A minibinder against glutamate racemase

Glutamate racemase is the bacterial enzyme that supplies D-glutamate for the cell wall. The site considered here is mostly helical, with leucine, isoleucine, proline and methionine side chains bordered by polar and charged groups.

The target sequence is: MGSTAESRSSKRNTSEADRPIGVFDSGIGGLTAVRELRRVLPAEDIIYLGDTARVPYGTKSEETIKRFAEQDVDFLRRFDIKLIVVACNTVSSVAIEHLRAKYRDLPILGVLEPGVEEACRTAESGRIGVIGTIATIESRRHVREIKKRGDFQVLCRPCPLFVPLAEEGLVTGQIPELVAHMYLDELRGKVDSLILGCTHYPLLTETISRVMGPGVKLINVSHEVARKAREYLGEKGFLREKGRGNLRVYLTDIPPHYEELIYRFLGEKPESVEKVELEF

The starting binder, 90 residues long, is: SDDDDNEAGAAELDLGDSAVALIKNGKDFWIIVYKKDGSSLKIKPLNKKEFKDLMKKAKDASKNNSKFEYESDDISVDAKPKKVRFFKFK

The two are predicted to dock like this:
């Protein structure tokens, strides 16, 4: 060992850099996080698990969500992954601490903390909105994490109809705009930043922006977790900088017309799509 | 008075795995029935009388903790909502 600690810490870890990133979500919507990861980390191999057979997680008890999340992590670990990204806002809200406690040797990033950090940074007069599934909003996790960072005013709204709108590709036009007004009119003029606390909501960004107006910063949690993942891997020397990253998609249920659905959320065709049954 | 149109422009009835939204925009009225997992979305136009009747049923279901019922060719709802939210548009 002839290197100093500084020299040693600057070396690339080539075998670690070649290990894939594991990403999981309760459904297809987490492919918006994969899209952001591939944009900022184009050389990384990604293994995606969508637990579509048991979606939605948002209507399940916390105990059930934790159990499902463990099974999702156990599946992804089979691929010798270097990092888990929890794209699911529900899991990030109610189970992330449980996963970190159980899997102490595995770095785990969720979407909640990066989204909160950016919302707090951009809330110029301290007013933050949070939209998400009923389960995400009722967990109060965003409120607790925001309040830890400062004296912010927080307004929350569950927006469950945004999910099927995004799934159907009905993201602009009369109906999605009316639905966006229904949910968001009470937030207009009352927030500086709005956390889009669901993996589906980035598809509705144009409509949400039109309703909320140009003075509100929309926080895309899929983008923020991808940025955090890049920072983490860079810090550890685990970045894969050359090669073409492959995306392998695993679903626990493959619906009819899944190719169109995947393309809608991902914006490209993955290397493979395979059905899987989870073991526990 | 005929100010019923101004009190609430929309309602959303939480039925568990599914939900119903009733929405108006001027002279256009809609019922939307959907699954929260995104697996089903049904949108049907309503006339003004249908919308007013369904909004009254939503109010009654909320107040009396009772069932909301609606039937058409494509849509069948017969459930007690867990929660009903009312919205006004600006």
């Amino acid at each position: 060992m002839g290197s100093t600690a500084e020299s040693r810490s600057s070396k690339r870890n080539t075998s670690e850099a070649d290990r894939p990133i594991g990403v999981f979500d309760s459904g297809i919507g987490g492919l918006t996080a994969v899209r952001e990861l591939r944009r900022v980390l184009p050389a990384e191999d990604i293994i995606y698990l969508g637990d579509t057979a048991r979606v939605p997680y948002g209507t399940k008890s916390e105990e059930t969500i934790k159990r499902f999340a463990e099974q999702d992590v156990d599946f992804l670990r089979r691929f010798d992954i270097k990092l888990i990204v929890v794209a699911c806002n529900t899991v990030s809200s109610v189970a992330i601490e449980h996963l970190r406690a159980k899997y102490r040797d595995l770095p785990i990033l969720g979407v909640l903390e990066p989204g909160v950090e950016e919302a707090c940074r951009t809330a110029e007069s301290g007013r933050i909105g949070v939209i998400g599934t009923i389960a995400t909003i009722e967990s109060r996790r965003h409120v607790r994490e925001i309040k830890k960072r400062g004296d912010f005013q927080v307004l929350c709204r569950p927006c469950p109809l945004f999910v099927p709108l995004a799934e159907e590709g009905l993201v602009t036009g009369q109906i999605p705009e009316l639905v966006a007004h229904m949910y968001l009119d009470e937030l207009r003029g009352k927030v500086d930043s709005l956390i889009l606390g669901c993996t589906h909501y980035p598809l509705l960004t144009e409509t949400i922006s039109r309703v909320m107006g140009p003075g509100v910063k929309l926080i895309n949690v899929s983008h923020e977790v991808a940025r955090k993942a890049r920072e983490y891997l860079g810090e550890k020397g685990f970045l894969r900088e050359k090669g073409r990253g492959n995306l392998r998609v695993y679903l626990t249920d493959i619906p009819p017309h899944y190719e169109e659905l995947i393309y809608r959320f991902l914006g490209e065709k993955p290397e493979s799509v395979e059905k899987v049954e989870l073991e526990f | 008075s005929d100010d019923d149109d101004n009190e609430a422009g929309a309602a959303e009835l939480d039925l568990g795995d599914s939900a119903v939204a009733l929405i108006k925009n001027g002279k256009d009225f809609w019922i939307i029935v959907y699954k929260k997992d995104g697996s089903s979305l049904k949108i049907k136009p309503l006339n003004k009388k249908e919308f007013k009747d369904l909004m009254k049923k939503a109010k009654d279901a909320s107040k009396n903790n009772s069932k909301f019922e609606y039937e058409s060719d494509d849509i069948s709802v017969d459930a007690k909502p867990k929660k009903v939210r009312f919205f006004k548009f600006k």

The binder lays a sheet of strands across target residues P160, L161, P164, I175, L178, M182 and Y183. All structures and binding outcomes here are computed, and none is measured. Each mutant is compared with the working design, the best one so far.

The first mutant is I23L+F89K. Binder I23, in strand 2, rests on target L178 and M182, and loop residue F89 also meets M182. The mutant's affinity is estimated to be far higher than that of the start, and it becomes the working design. L23 keeps L178, K89 lies against target H181, and binder N25 gains a hydrogen bond to target Q174. The sheet may settle more comfortably, though neither swap can take the credit alone.

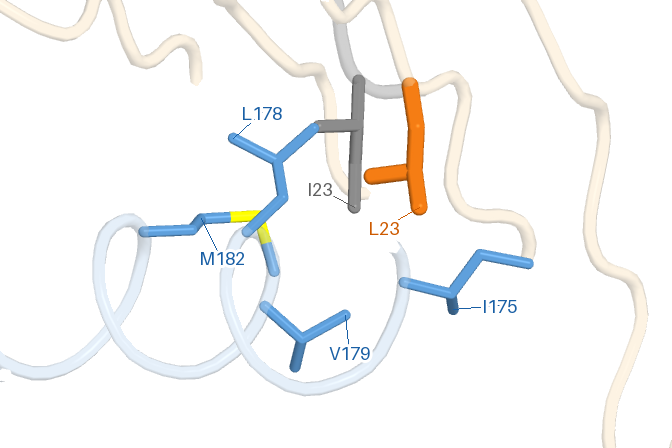
I23L, with the old side chain gray, the new one orange, and target I175, L178, V179 and M182 blue. The close-ups each come from a single predicted structure, whose polar contacts are dashed; the text counts only contacts that most of the models share.

K36R alters a binder loop residue that touches target I134 and P160. It appears to impair predicted binding greatly and is dropped. Arginine keeps I134 but loses P160, and the bond from binder N25 to Q174 disappears. The broader guanidinium group may fit poorly here.

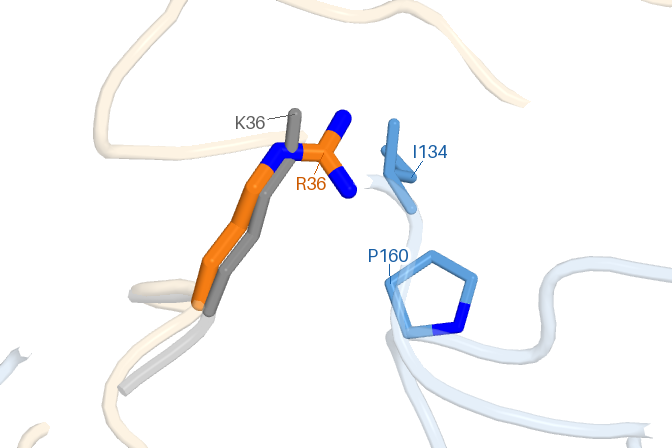
K36R beside target I134 and P160.

E12V replaces a binder glutamate in strand 1 that touches target M182 and Y183 and hydrogen-bonds to the latter. The point about this swap is that it sharply weakens the modelled interaction, so E12 stays. Valine reaches only M182. Its short, nonpolar side chain cannot accept a bond from the tyrosine hydroxyl, a likely cause of the loss.

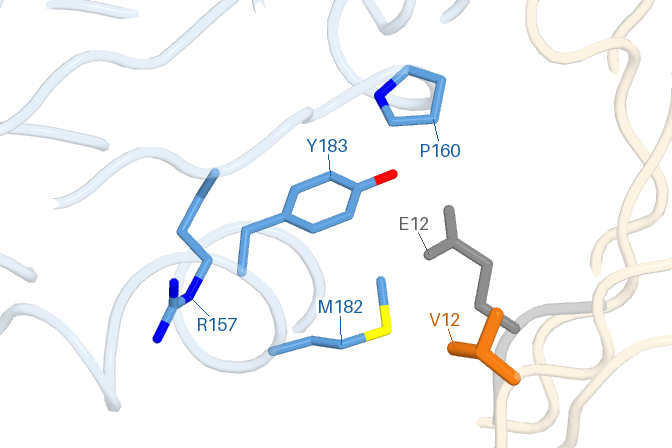
E12V among target R157, P160, M182 and Y183.

F87K changes a ring in binder strand 7 that lies on target H181, M182 and D185. In the predictions it severely compromises binding, and F87 is retained. Lysine forms a salt bridge with D185 but leaves H181 and M182. An exposed ion pair, competing with water, probably cannot repay the lost nonpolar contact.

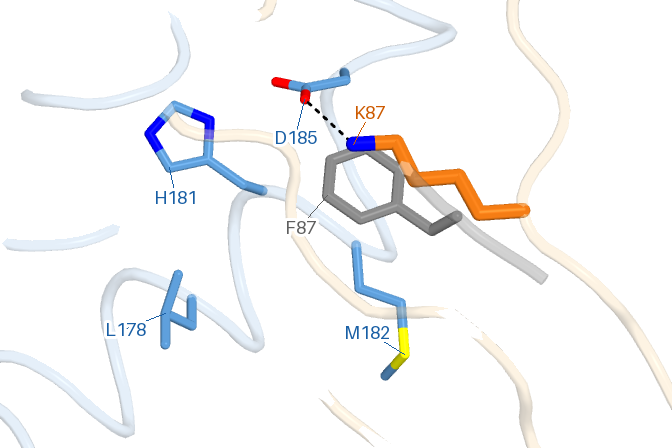
F87K near target H181, M182 and D185.

In D28G+L41F, binder D28 of strand 3 only grazes target Q174, while L41 of strand 4 sits against target P164 and E168. With both swaps present, the binder's hold is expected to loosen greatly, and neither is kept. G28 makes no lasting contact, F41 keeps the leucine's partners, and binder F87 slips off H181 and D185. Either a flexible glycine or a bulky ring could unsettle the sheet.

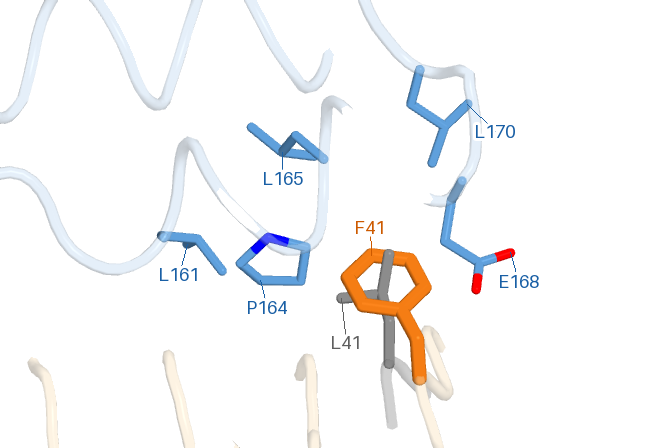
L41F among target L161, P164, L165 and E168.

L23H+L41F pairs the same swap beside target P164 and E168 with a change to binder L23, which touches target L178. Estimated affinity is far below that of the working design, which stands. No reliable placement on the target emerges, so contacts cannot explain the result. A polar histidine may suit this oily patch badly, but L41F could also be responsible.

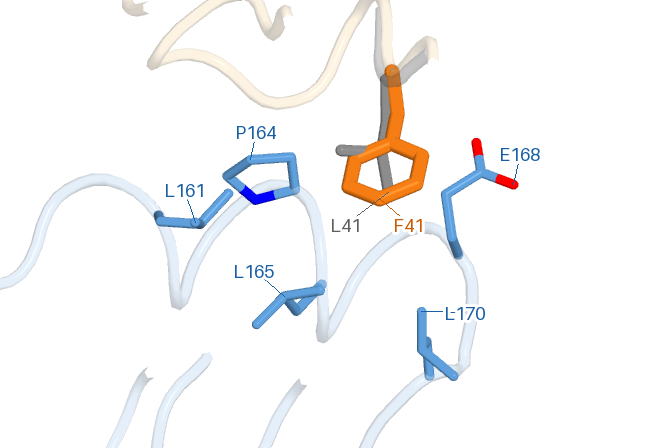
L41F, overlaid on the working design's pose, near target P164, L165 and E168.

L23S+D28L replaces the binder leucine on target L178 and the aspartate at the fringe of target Q174. The pair appears to damage predicted binding badly and is set aside. Again the binder's position is uncertain. Serine would offer L178 little nonpolar surface, although its effect cannot be separated from that of D28L.

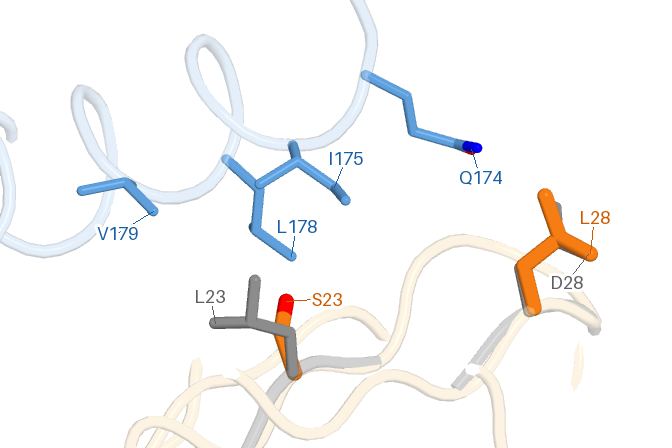
L23S+D28L, overlaid on the working design's pose, near target Q174, I175, L178 and V179.

K89N shortens the binder loop residue lying against target H181. This swap leaves the modelled interaction about as strong as before and is not adopted. Asparagine finds no steady partner, which suggests that the lysine's contact with H181 contributes little.

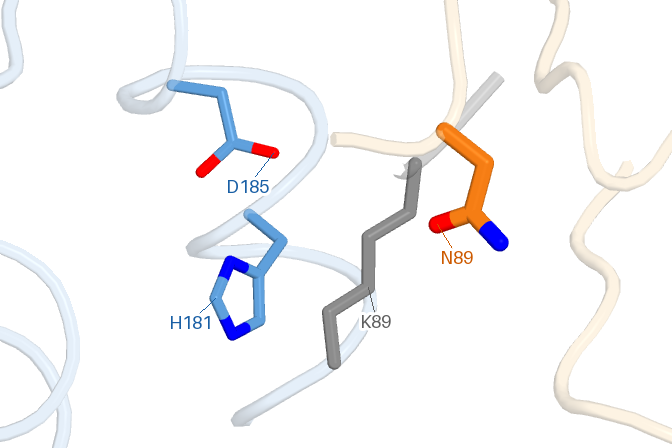
K89N beside target H181 and D185.

K24Y+F87R changes binder K24, which skims target L178 from strand 2, and the ring covering target H181, M182 and D185. By the calculation, binding suffers heavily, and both swaps are discarded. Y24 remains peripheral. R87 hydrogen-bonds to the M182 backbone and pairs with target E186, but approaches the positive target R157. Repulsion and loss of the ring plausibly outweigh the new polar bonds.

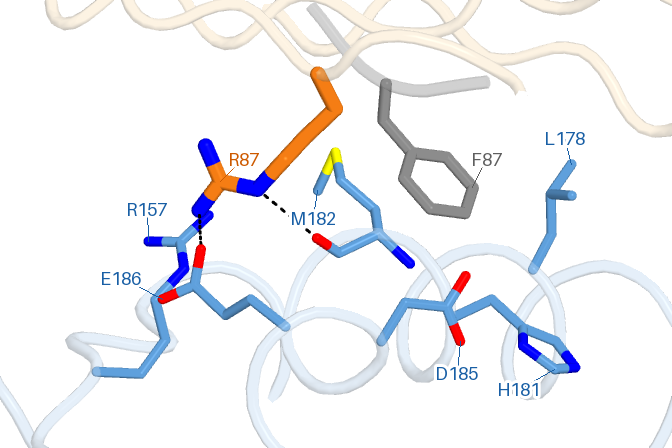
F87R among target R157, M182, D185 and E186.

E12Y returns to the binder glutamate that touches target M182 and bonds to Y183. With tyrosine there, the predicted hold is much looser, so glutamate remains. The mutant has no dependable pose from which to read contacts. Together with E12V, it suggests a need for glutamate's particular reach and hydrogen bonding.

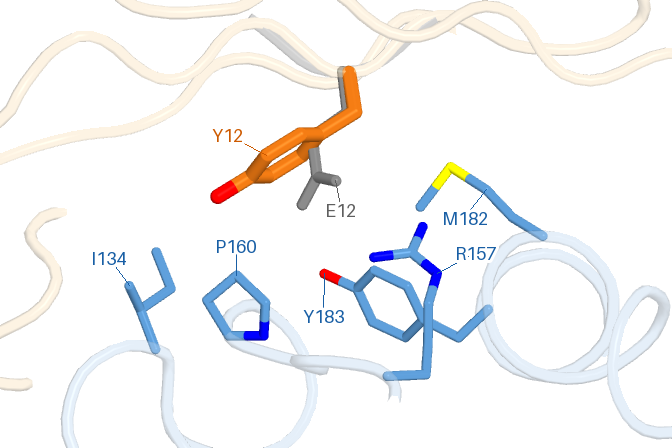
E12Y, overlaid on the working design's pose, near target R157, P160, M182 and Y183.

I32L+I43S alters binder isoleucines in strands 3 and 4, which meet target L161 and I175 respectively. Affinity is estimated to be much lower than that of the working design, and both isoleucines stay. The complex is too uncertain to assign contacts. Serine removes nonpolar bulk and leucine shifts a branch point, and either might spoil the fit.

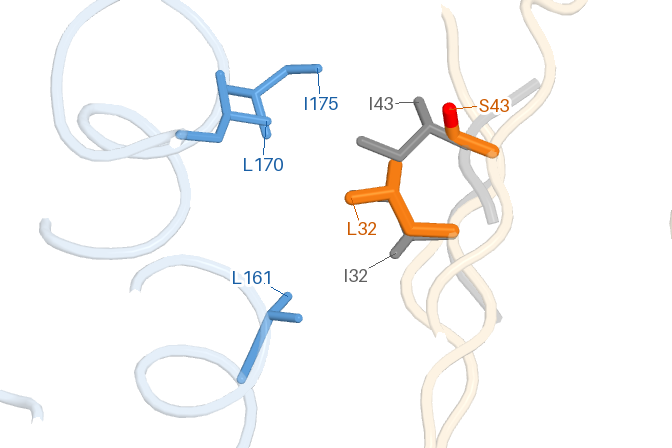
I32L+I43S, overlaid on the working design's pose, near target L161, L170 and I175.

K35S+F87L changes binder K35, in strand 3 and scarcely touching target P164, along with the ring on target H181, M182 and D185. The pair appears to impair computed binding severely and is not kept. S35 stays marginal, and L87 holds only M182. Hydrophobicity alone may not replace a broad ring, though K35S could share the blame.

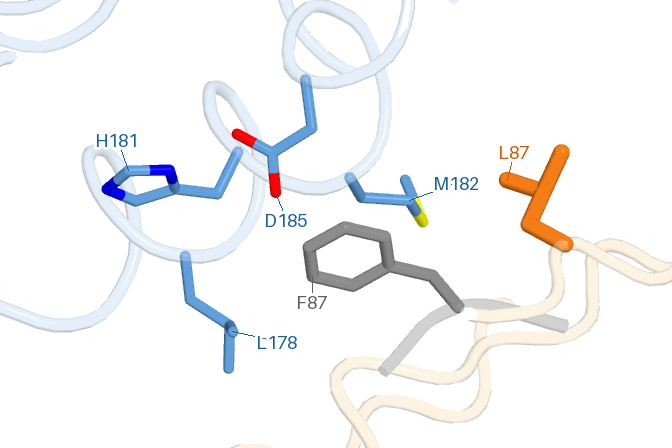
F87L near target L178, H181, M182 and D185.

N25S trims the residue in binder strand 2 that touches and hydrogen-bonds to target Q174. Its effect is to strengthen the predicted interaction, and it joins the working design. Serine rests on target L178 instead. Binder L23 regains M182, F87 reaches Y183, and R85 bonds to the backbone of target P158, while some contacts lapse, including binder K36 with I134. The smaller side chain may let the sheet seat better.

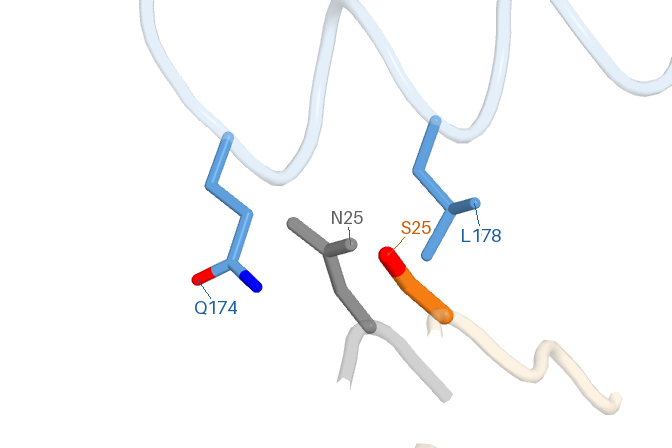
N25S beside target Q174 and L178.

R85D reverses the charge of a residue in binder strand 7 that bonds to the target P158 backbone and lies near target R157. With aspartate present, the hold is expected to stay about the same, so R85 remains. D85 makes no persistent contact, and binder F87 loses Y183. Relief of repulsion may offset the lost contacts, or the position may simply matter little.

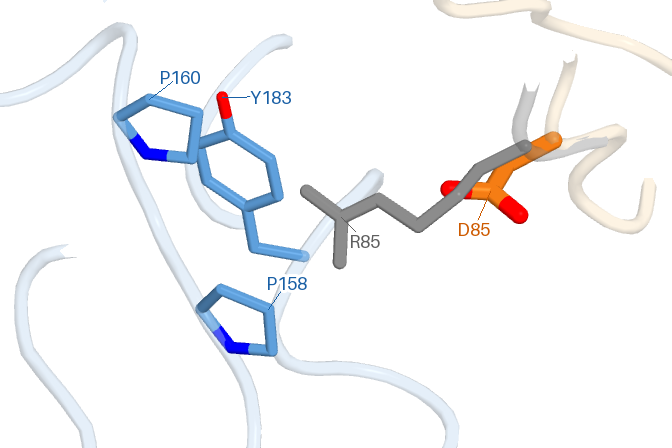
R85D near target P158, P160 and Y183.

The best design overall is I23L+N25S+F89K, predicted to bind far better than the start, with a confidently modelled interface.

Its sequence is: SDDDDNEAGAAELDLGDSAVALLKSGKDFWIIVYKKDGSSLKIKPLNKKEFKDLMKKAKDASKNNSKFEYESDDISVDAKPKKVRFFKKK

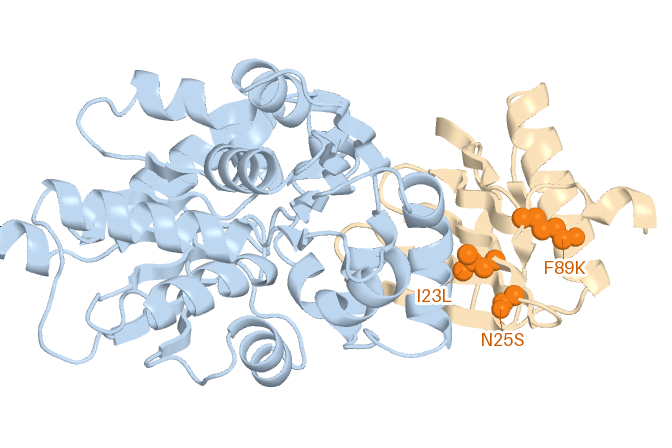
The final complex, with the target pale blue, the binder pale orange, and the side chains changed by I23L+N25S+F89K as orange spheres.

The predictions favor a binder with a broad nonpolar face. Binder L23 covers target L178 and M182, A10 meets M182, W30 and I43 meet I175, I32 and Y34 meet L161, and L41 lies over P164 and L165. Several of these are never varied alone, so their individual roles are inferred from contacts. The clearest preferences are for binder glutamate at 12 to bond with target Y183, phenylalanine at 87 over target M182, a small serine at 25 beside target L178, and lysine rather than arginine at 36.

Binder positions 85 and 89 tolerate the polar alternatives tried. Elsewhere, the predictions argue against trading the ring at 87 for a salt bridge and, less certainly, against polar side chains at 23 or 43 and added bulk at 41.